Q: The target is the DUF6848 domain-containing protein from Desulfovibrionaceae, and the binder is a nanobody. Both are numbered sequentially along the chain. What are the starting sequences?

Target: MADDTPTKATEYVELKHEFFDRFKDADVTFKFHFKRPSTPQVARVQKSVLKNAGQAFRNLIMETVKPEDKDALKTALDEYSGLASTFGGALMASCGFGDLGN

Starting nanobody, the first template: EVQLVESGGGLVQPGGSLRLSCAASGSTISGNTMAWYRQAPGKGRELVAGIFGENFPAYADSVKGRFTISRDNAKNTLYLQMNSLRPEDTAVYYCAFRRNNGPGPGDTDYWGQGTLVTVSS

Modelled complex:
Amino acid sequence: MADDTPTKATEYVELKHEFFDRFKDADVTFKFHFKRPSTPQVARVQKSVLKNAGQAFRNLIMETVKPEDKDALKTALDEYSGLASTFGGALMASCGFGDLGN
Amino acid sequence: EVQLVESGGGLVQPGGSLRLSCAASGSTISGNTMAWYRQAPGKGRELVAGIFGENFPAYADSVKGRFTISRDNAKNTLYLQMNSLRPEDTAVYYCAFRRNNGPGPGDTDYWGQGTLVTVSS
């Protein structure tokens, strides 16, 4: 029924990352929402990550981030470029491409 | 300061298996990109496998299906399980750490001392 249309509970996943920034002497927390990457986006990451992981993941997460989070993500990546691999890797894992087993 | 110490290398027959370990100190490895590189005599260092962020592994075509990268965050240790080893896998294997969740610009690479893997009859 139309009212039973999926609520989109799985359209965006929330990914959170927190760490201590020694230069600021403070904890820093980032929380962003991403949609499932498309098959072409996944394939592009898999082909390019060994050559340039930072750029591959930056492109992925900027293309998949919830529009409301996009400016904040861009600002965070400008300050902490390593977050590209952090969130990009987590996003890929959420789609079943991570999880190396025990 | 990050320090990486590899172990587990050795002499093995073709078709055999080895498990490399990389113990990290000076930073937690959880959430950070880590990788294994190798360098055969007279050749450049090549990326073998990496874990990007917490749980996204990627492999060079030459080792796909034979090598498995993993990490144990509780032991702060990265592993490389190498199966079906071939003579062309002979190299010094290096653990690498890339800072991707800390402060400051860009990734920073740290390297271990290397562990020798020799695949020979």

A: Those are the two chains. Both the structures and the effects discussed here are computed, the effects from a prediction model's score for the interface, and no experiment has confirmed any of them.

Q: Take the mutant G53R/G104Y first. G53 is in CDR2 and G104 in CDR3. What do these replacements do?

A: The mutant is predicted to bind more weakly, so the template stays as it is. In the template, G53 lightly touches the target's S85 and T86, while G104 does the same with the target's E79 and S81. The model finds no reliable placement for the mutant, so there are no new contacts to compare. A likely reason is size: both replacements put a long or bulky side chain where the nanobody had none.

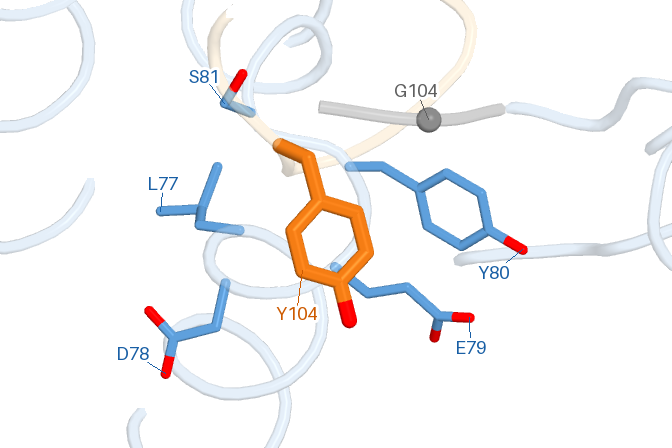
Close-up of G104Y laid onto the earlier design's pose, with the old side chain in gray, the new one in orange and the target's L77, D78, E79, Y80 and S81 in blue. Throughout, dashed lines are the polar contacts of just the one model drawn; only those that persist from model to model count as bonds in the text.

Q: What about G31W/A58K, with one replacement in CDR1 and the other in CDR2?

A: This pair is disfavored by the calculation, and the template is kept. G31 sits lightly by the target's T86, and A58 rests against the target's L50. Once more the predicted pose is unreliable, so the new contacts can't be read. Lysine's positive charge is probably a poor match for the greasy side chain of L50, though the tryptophan at position 31 could also be to blame.

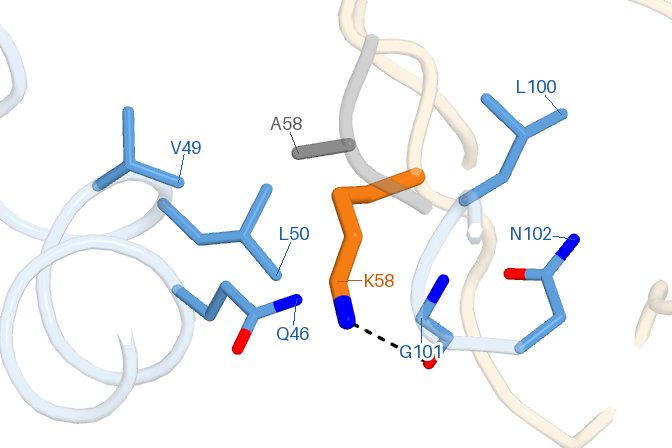
Close-up of A58K near the target's Q46, V49, L50, L100, G101 and N102.

Q: Next is F56Y/N101D. F56 is in CDR2, N101 in CDR3. How does the mutant fare?

A: It is predicted to bind more tightly, and both replacements enter the template. F56 lies against the target's V45, F57, G89, M92 and F97. Y56 keeps F57, G89 and M92 but gives up V45 and F97. N101 makes only slight contact with the target's F19, whereas D101 settles firmly against it. Tyrosine probably works here because it retains the aromatic ring, but the two replacements come together and the gain can't be divided between them.

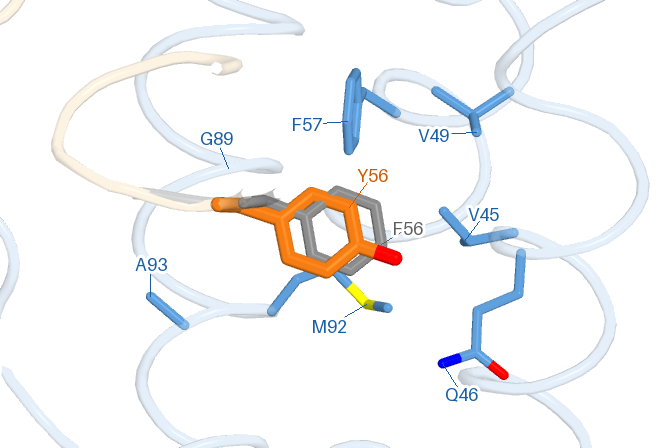
Close-up of F56Y with the target's V45, Q46, V49, F57, G89, M92 and A93.

Q: Suppose Y56 is turned back to phenylalanine and G104 becomes arginine: Y56F/G104R.

A: That mutant is expected to be a weaker binder, so Y56 and G104 remain. F56 holds the target's F57, G89 and M92 and regains F97, and the nanobody's A58 now rests on the target's L50. At position 104, the glycine's backbone hydrogen bond to the target's S81 disappears, and R104 only skims the target's F23. The contacts at 56 look sound, so the more likely problem is the large, charged arginine, although neither replacement is tested alone.

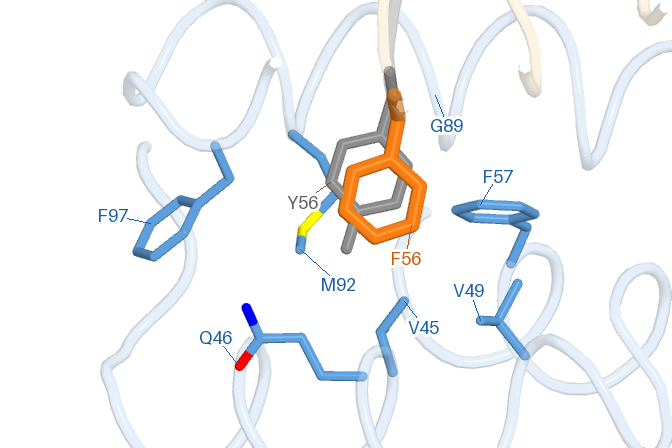
Close-up of Y56F with the target's V45, Q46, V49, F57, G89, M92 and F97.

Q: Y56M/Y59M swaps two CDR2 tyrosines for methionine. What is the effect?

A: The mutant is predicted to be strongly deleterious, and the template doesn't change. Y56 lies against the target's F57, G89 and M92, and Y59 has a light contact with the target's L50. With methionine at both places, the model no longer commits to a binding pose. Methionine is greasy but has no aromatic ring, and losing two rings from the same loop may be what hurts.

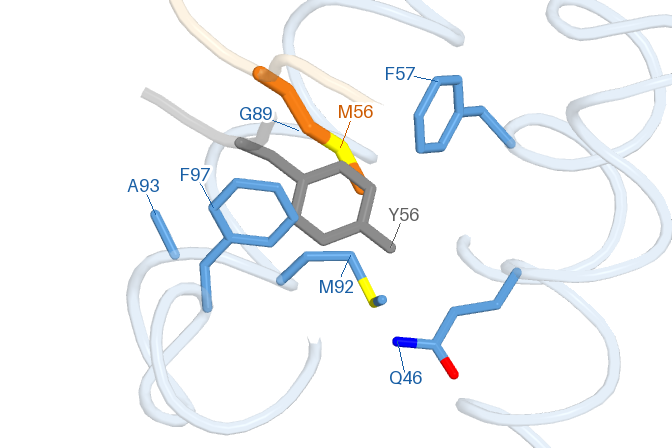
Close-up of Y56M with the target's Q46, F57, G89, M92, A93 and F97.

Q: Now F52W/N55L, also in CDR2. Is a larger ring at position 52 useful?

A: Not in this pairing: the mutant is predicted to bind much more weakly, and the template holds. F52 nestles among the target's V49, A53 and F57, while N55 lightly meets the target's A93. No dependable pose is predicted for the mutant. Tryptophan is bulkier than phenylalanine and may not fit the same space, but N55L changes at the same time and could share the blame.

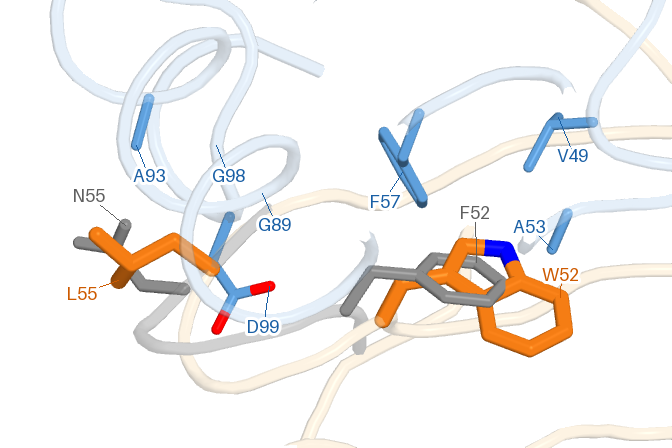
Close-up of F52W and N55L with the target's V49, A53, F57, G89, A93, G98 and D99.

Q: And a smaller side chain at 52, in F52L/G53I/N100H?

A: This triple mutant is predicted to destabilize the complex severely, so none of it is adopted. F52 has the same three target neighbors as before, and G53 lightly touches the target's S85 and T86. N100, in CDR3, hydrogen-bonds to the target's H17 and T86 and lies against F19, G82 and L83. The pose is lost to confidence, so no replacement can be singled out. Leucine's lack of an aromatic ring beside the target's F57 is one plausible cause.

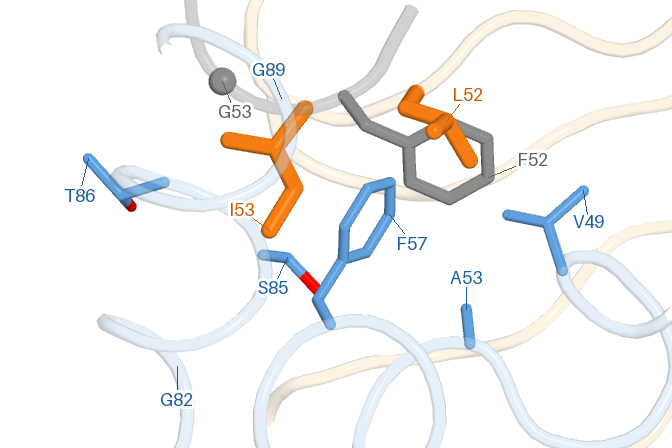
Close-up of F52L and G53I with the target's V49, A53, F57, G82, S85, T86 and G89.

Q: What does F52Y/G104S do, with tyrosine at 52 and a small polar residue at 104?

A: It is predicted to be neutral, and the template is retained. Y52 keeps the contacts of F52 with the target's V49, A53 and F57. S104 loses the backbone hydrogen bond to the target's S81 and makes only light contact with E79 and S81. Elsewhere, the backbone of the nanobody's G31 bonds to the target's T86, and the backbones of G53 and the target's S85 pair up. These gains may offset the loss.

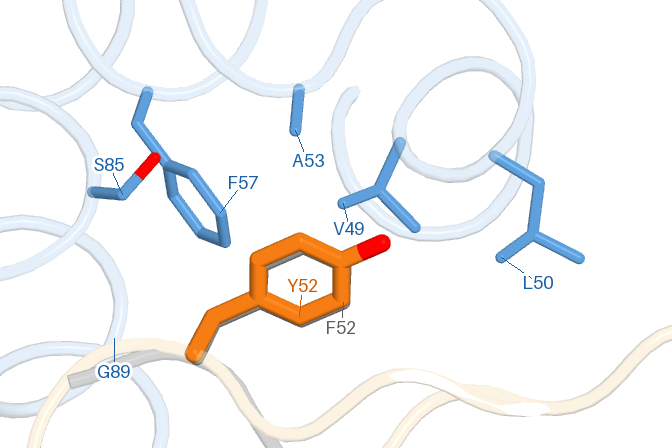
Close-up of F52Y, tested with G104S, beside the target's V49, L50, A53, F57, S85 and G89.

Q: Keep F52Y but pair it with G102V in CDR3. Does F52Y/G102V differ from the template?

A: Hardly; the calculation neither favors nor disfavors it, and neither replacement is carried forward. Y52 again matches F52 contact for contact. G102 lightly touches the target's E79, Y80 and S81; V102 has similarly light contact with F23 and Y80. Backbone hydrogen bonds appear between the nanobody's G53 and the target's S85, and between N55 and the target's D99. The nanobody's P103 also settles on Y80, while G104 loses its bond to S81. Gains and losses again seem to balance.

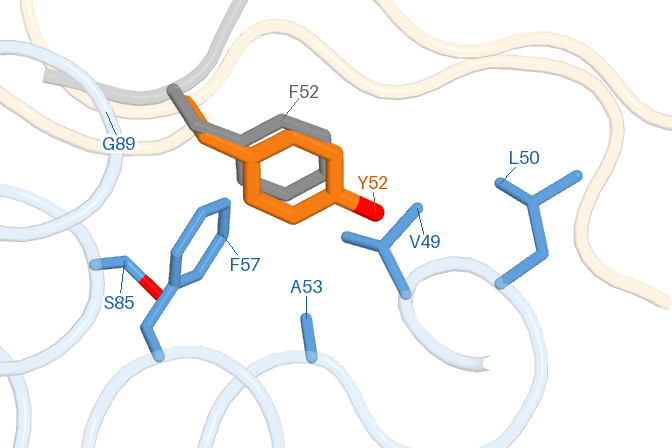
Close-up of F52Y, tested with G102V, beside the target's V49, L50, A53, F57, S85 and G89.

Q: Consider F52Y/G104S/G106Y, where G106 is another CDR3 glycine.

A: The mutant is predicted to be beneficial, and all three replacements join the template. Y52 holds the target's V49, A53 and F57 as F52 did. S104 keeps only a light contact with the target's S81, without the old backbone bond. Y106 has no lasting contact with the target, and the nanobody's P57 now rests on the target's D99. Since F52Y/G104S is neutral on the same template, the gain appears to depend on G106Y, but the contacts don't show why.

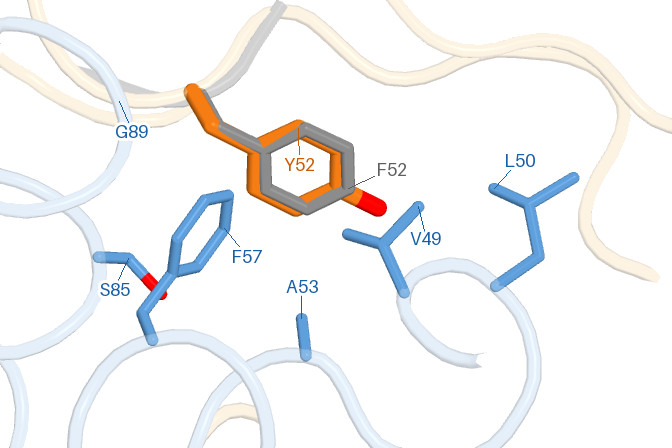
Close-up of F52Y, tested with G104S and G106Y, beside the target's V49, L50, A53, F57, S85 and G89.

Q: R99D/G102V reverses a charge in CDR3 and adds a small greasy side chain. What follows?

A: It is expected to be a much stronger binder, and both replacements are carried forward. R99 sits near the target's R22, so two positive charges face each other. D99 removes that clash, though it has no steady contact of its own here. V102 lightly touches the target's Y80, and the nanobody's D101 gains a hydrogen bond to the target's H17 and lies against it. Relief of the charge repulsion is the likeliest reason, but G102V isn't separated from it.

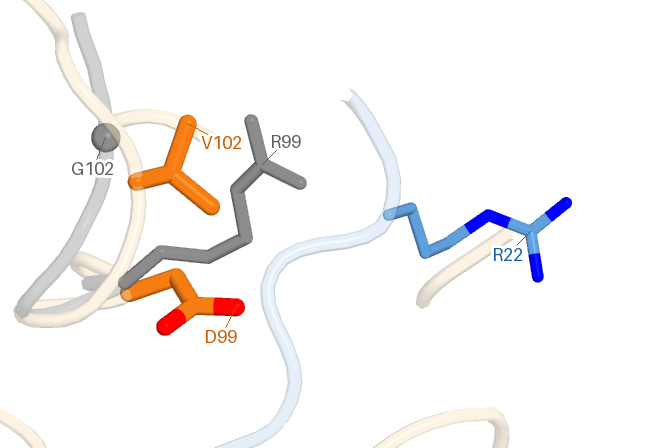
Close-up of R99D and G102V near the target's R22.

Q: How does T33S/G53L, spanning CDR1 and CDR2, compare?

A: The mutant is predicted to bind far more weakly, and the template stands. T33 makes slight contact with the target's S85, and the backbone of G53 shares a hydrogen bond with the backbone of the same residue. The mutant's pose is too uncertain to show what replaces them. Leucine's bulk at 53 may crowd this close approach, though T33S isn't cleared by the result.

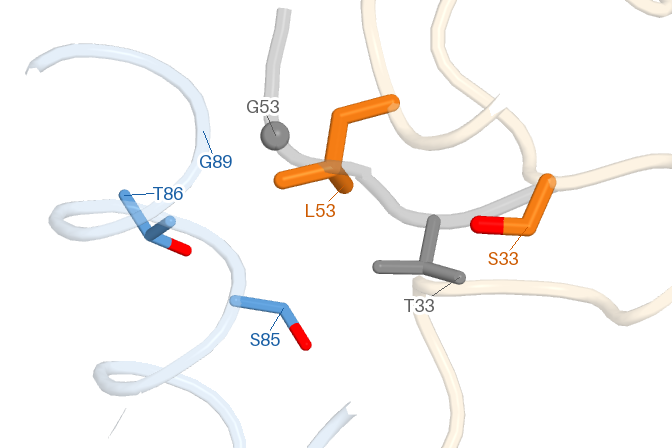
Close-up of T33S and G53L with the target's S85, T86 and G89.

Q: What happens with A58G/R98Q/N100V, one replacement in CDR2 and two in CDR3?

A: The calculation strongly disfavors it, so A58, R98 and N100 all stay. A58 lightly touches the target's V49 and L50, and R98 has no steady target contact. N100 sits on the target's G82 and hydrogen-bonds to T86. No trustworthy pose emerges for the mutant. Valine's side chain can't form a hydrogen bond, which may matter at position 100, but three changes at once leave the cause open.

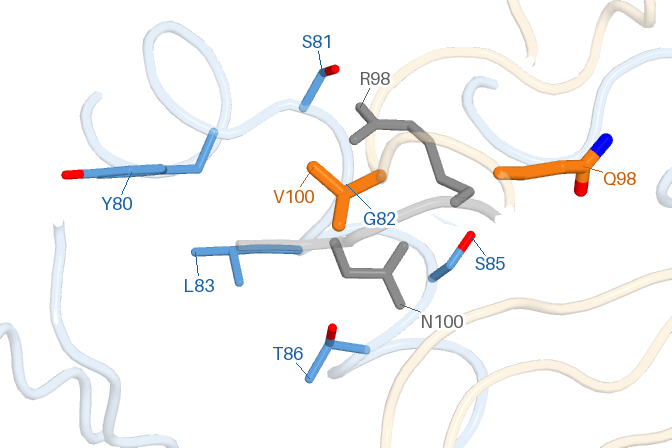
Close-up of R98Q and N100V laid onto the earlier design's pose, with the target's Y80, S81, G82, L83, S85 and T86.

Q: Y59K/D101H puts lysine in CDR2 and histidine in CDR3. What is the outcome?

A: The mutant is predicted to bind more weakly, and the template is unchanged. H101 reproduces what D101 does: a hydrogen bond to the target's H17 and contact with H17 and F19. K59 still only skims the target's L50, now with N102 as well, and the nanobody's P57 gains the target's L100. The contacts therefore don't account for the loss. A charged lysine beside greasy L50 is one possible reason.

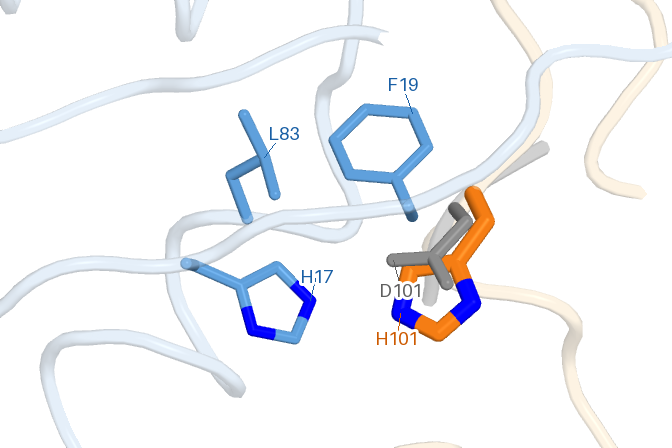
Close-up of D101H with the target's H17, F19 and L83.

Q: And P57T/D107L, in CDR2 and CDR3?

A: This mutant is predicted to stabilize the complex, and both replacements enter the template. T57 has a looser hold than P57 on the target's G98 and D99. L107, however, lies against the target's G82, where D107 had no steady contact. The nanobody's Y56 reaches G98, and the side chain of S104 hydrogen-bonds to the backbone of the target's D78 and E79. D101 no longer lies against H17. Leucine's greasy surface probably suits the contact with G82, but the pair's gain can't be split.

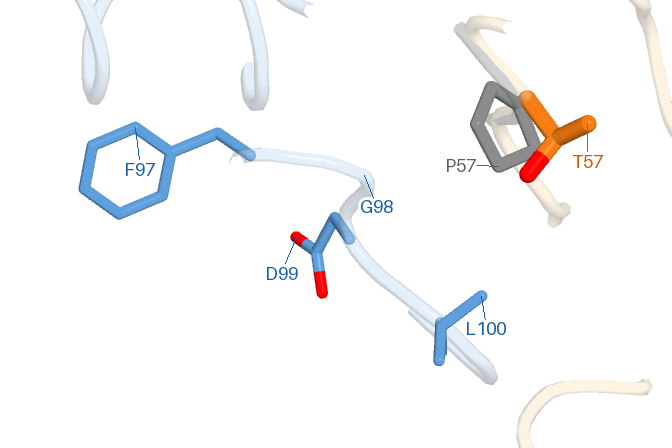
Close-up of P57T with the target's F97, G98, D99 and L100.

Q: With Y52W/P103D, position 52 receives tryptophan and a CDR3 proline becomes aspartate. What then?

A: The mutant is predicted to be markedly deleterious, and it is set aside. W52 keeps the target's V49, A53 and F57 and even adds L50. P103 lies against the target's D21, F23 and Y80, whereas D103 trades them for a hydrogen bond to S81. The whole pose shifts: D99 loses a salt bridge with the target's R22, and S104 loses hydrogen bonds to D78 and E79. Placing a negative charge near the target's D21 may drive the shift, though Y52W can't be excluded.

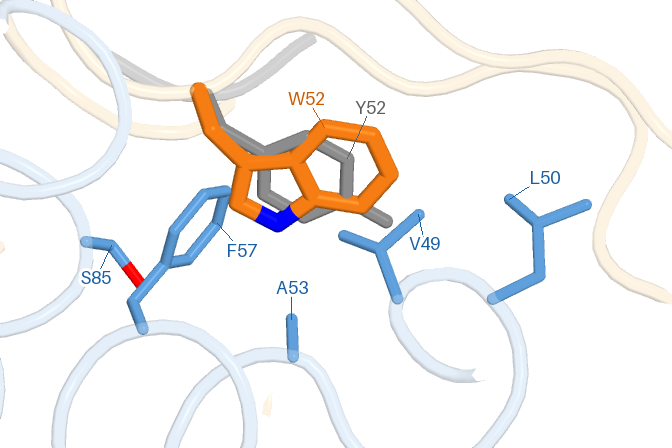
Close-up of Y52W with the target's V49, L50, A53, F57 and S85.

Q: What about G31L/V102Q, in CDR1 and CDR3?

A: It is predicted to be neutral, and the template is kept. L31 lightly touches the target's H17 and T86, little more than G31 does with T86 alone. V102 lies against the target's F23, while Q102 merely grazes F23 and Y80. Y56 loses G98, D99 loses its salt bridge with R22, and P103 loses D21. The contacts don't explain why so many losses carry no predicted cost.

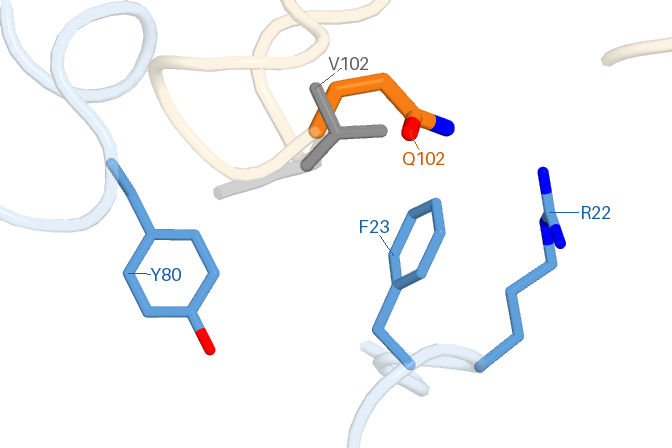
Close-up of V102Q with the target's R22, F23 and Y80.

Q: Which design is the overall best, and how does it differ from the start?

A: It is the template set by P57T/D107L, predicted to bind much more tightly than the starting design. It carries F52Y, F56Y, P57T, R99D, N101D, G102V, G104S, G106Y and D107L.

Final nanobody: EVQLVESGGGLVQPGGSLRLSCAASGSTISGNTMAWYRQAPGKGRELVAGIYGENYTAYADSVKGRFTISRDNAKNTLYLQMNSLRPEDTAVYYCAFRDNDVPSPYLTDYWGQGTLVTVSS

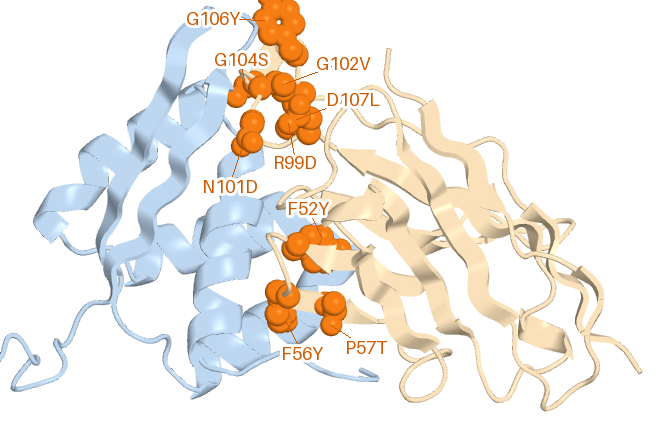
The whole final complex, with the target in pale blue, the nanobody in pale orange and the side chains that differ from the start as orange spheres.

Q: What, then, does this target want from a binder?

A: The predictions favor aromatic rings from CDR2 on the target's greasy helical surface. Position 52 does well with phenylalanine or tyrosine against V49, A53 and F57; leucine and tryptophan appear only in losing mutants. Position 56 also suits an aromatic ring, against F57, G89 and M92, and methionine there coincides with a large loss. A58 is best left small and uncharged beside L50, and G53 best left as glycine, since arginine, isoleucine and leucine all occur in weaker mutants.

In CDR3, the predictions favor an acidic residue at 99, opposite the target's R22, and aspartate at 101, near H17 and F19. N100 is worth keeping for its hydrogen bond to T86 and its contact with G82. Position 104 accepts serine, but tyrosine and arginine there accompany losses. P103 suits the surface formed by D21, F23 and Y80, and L107 suits G82. Position 102 looks more tolerant.

What to avoid is positive charge near R22 or L50, negative charge near D21, and bulk in place of G53 or at 104. Most of these lessons come from replacements made together, so they are leads for single-replacement tests, not settled rules.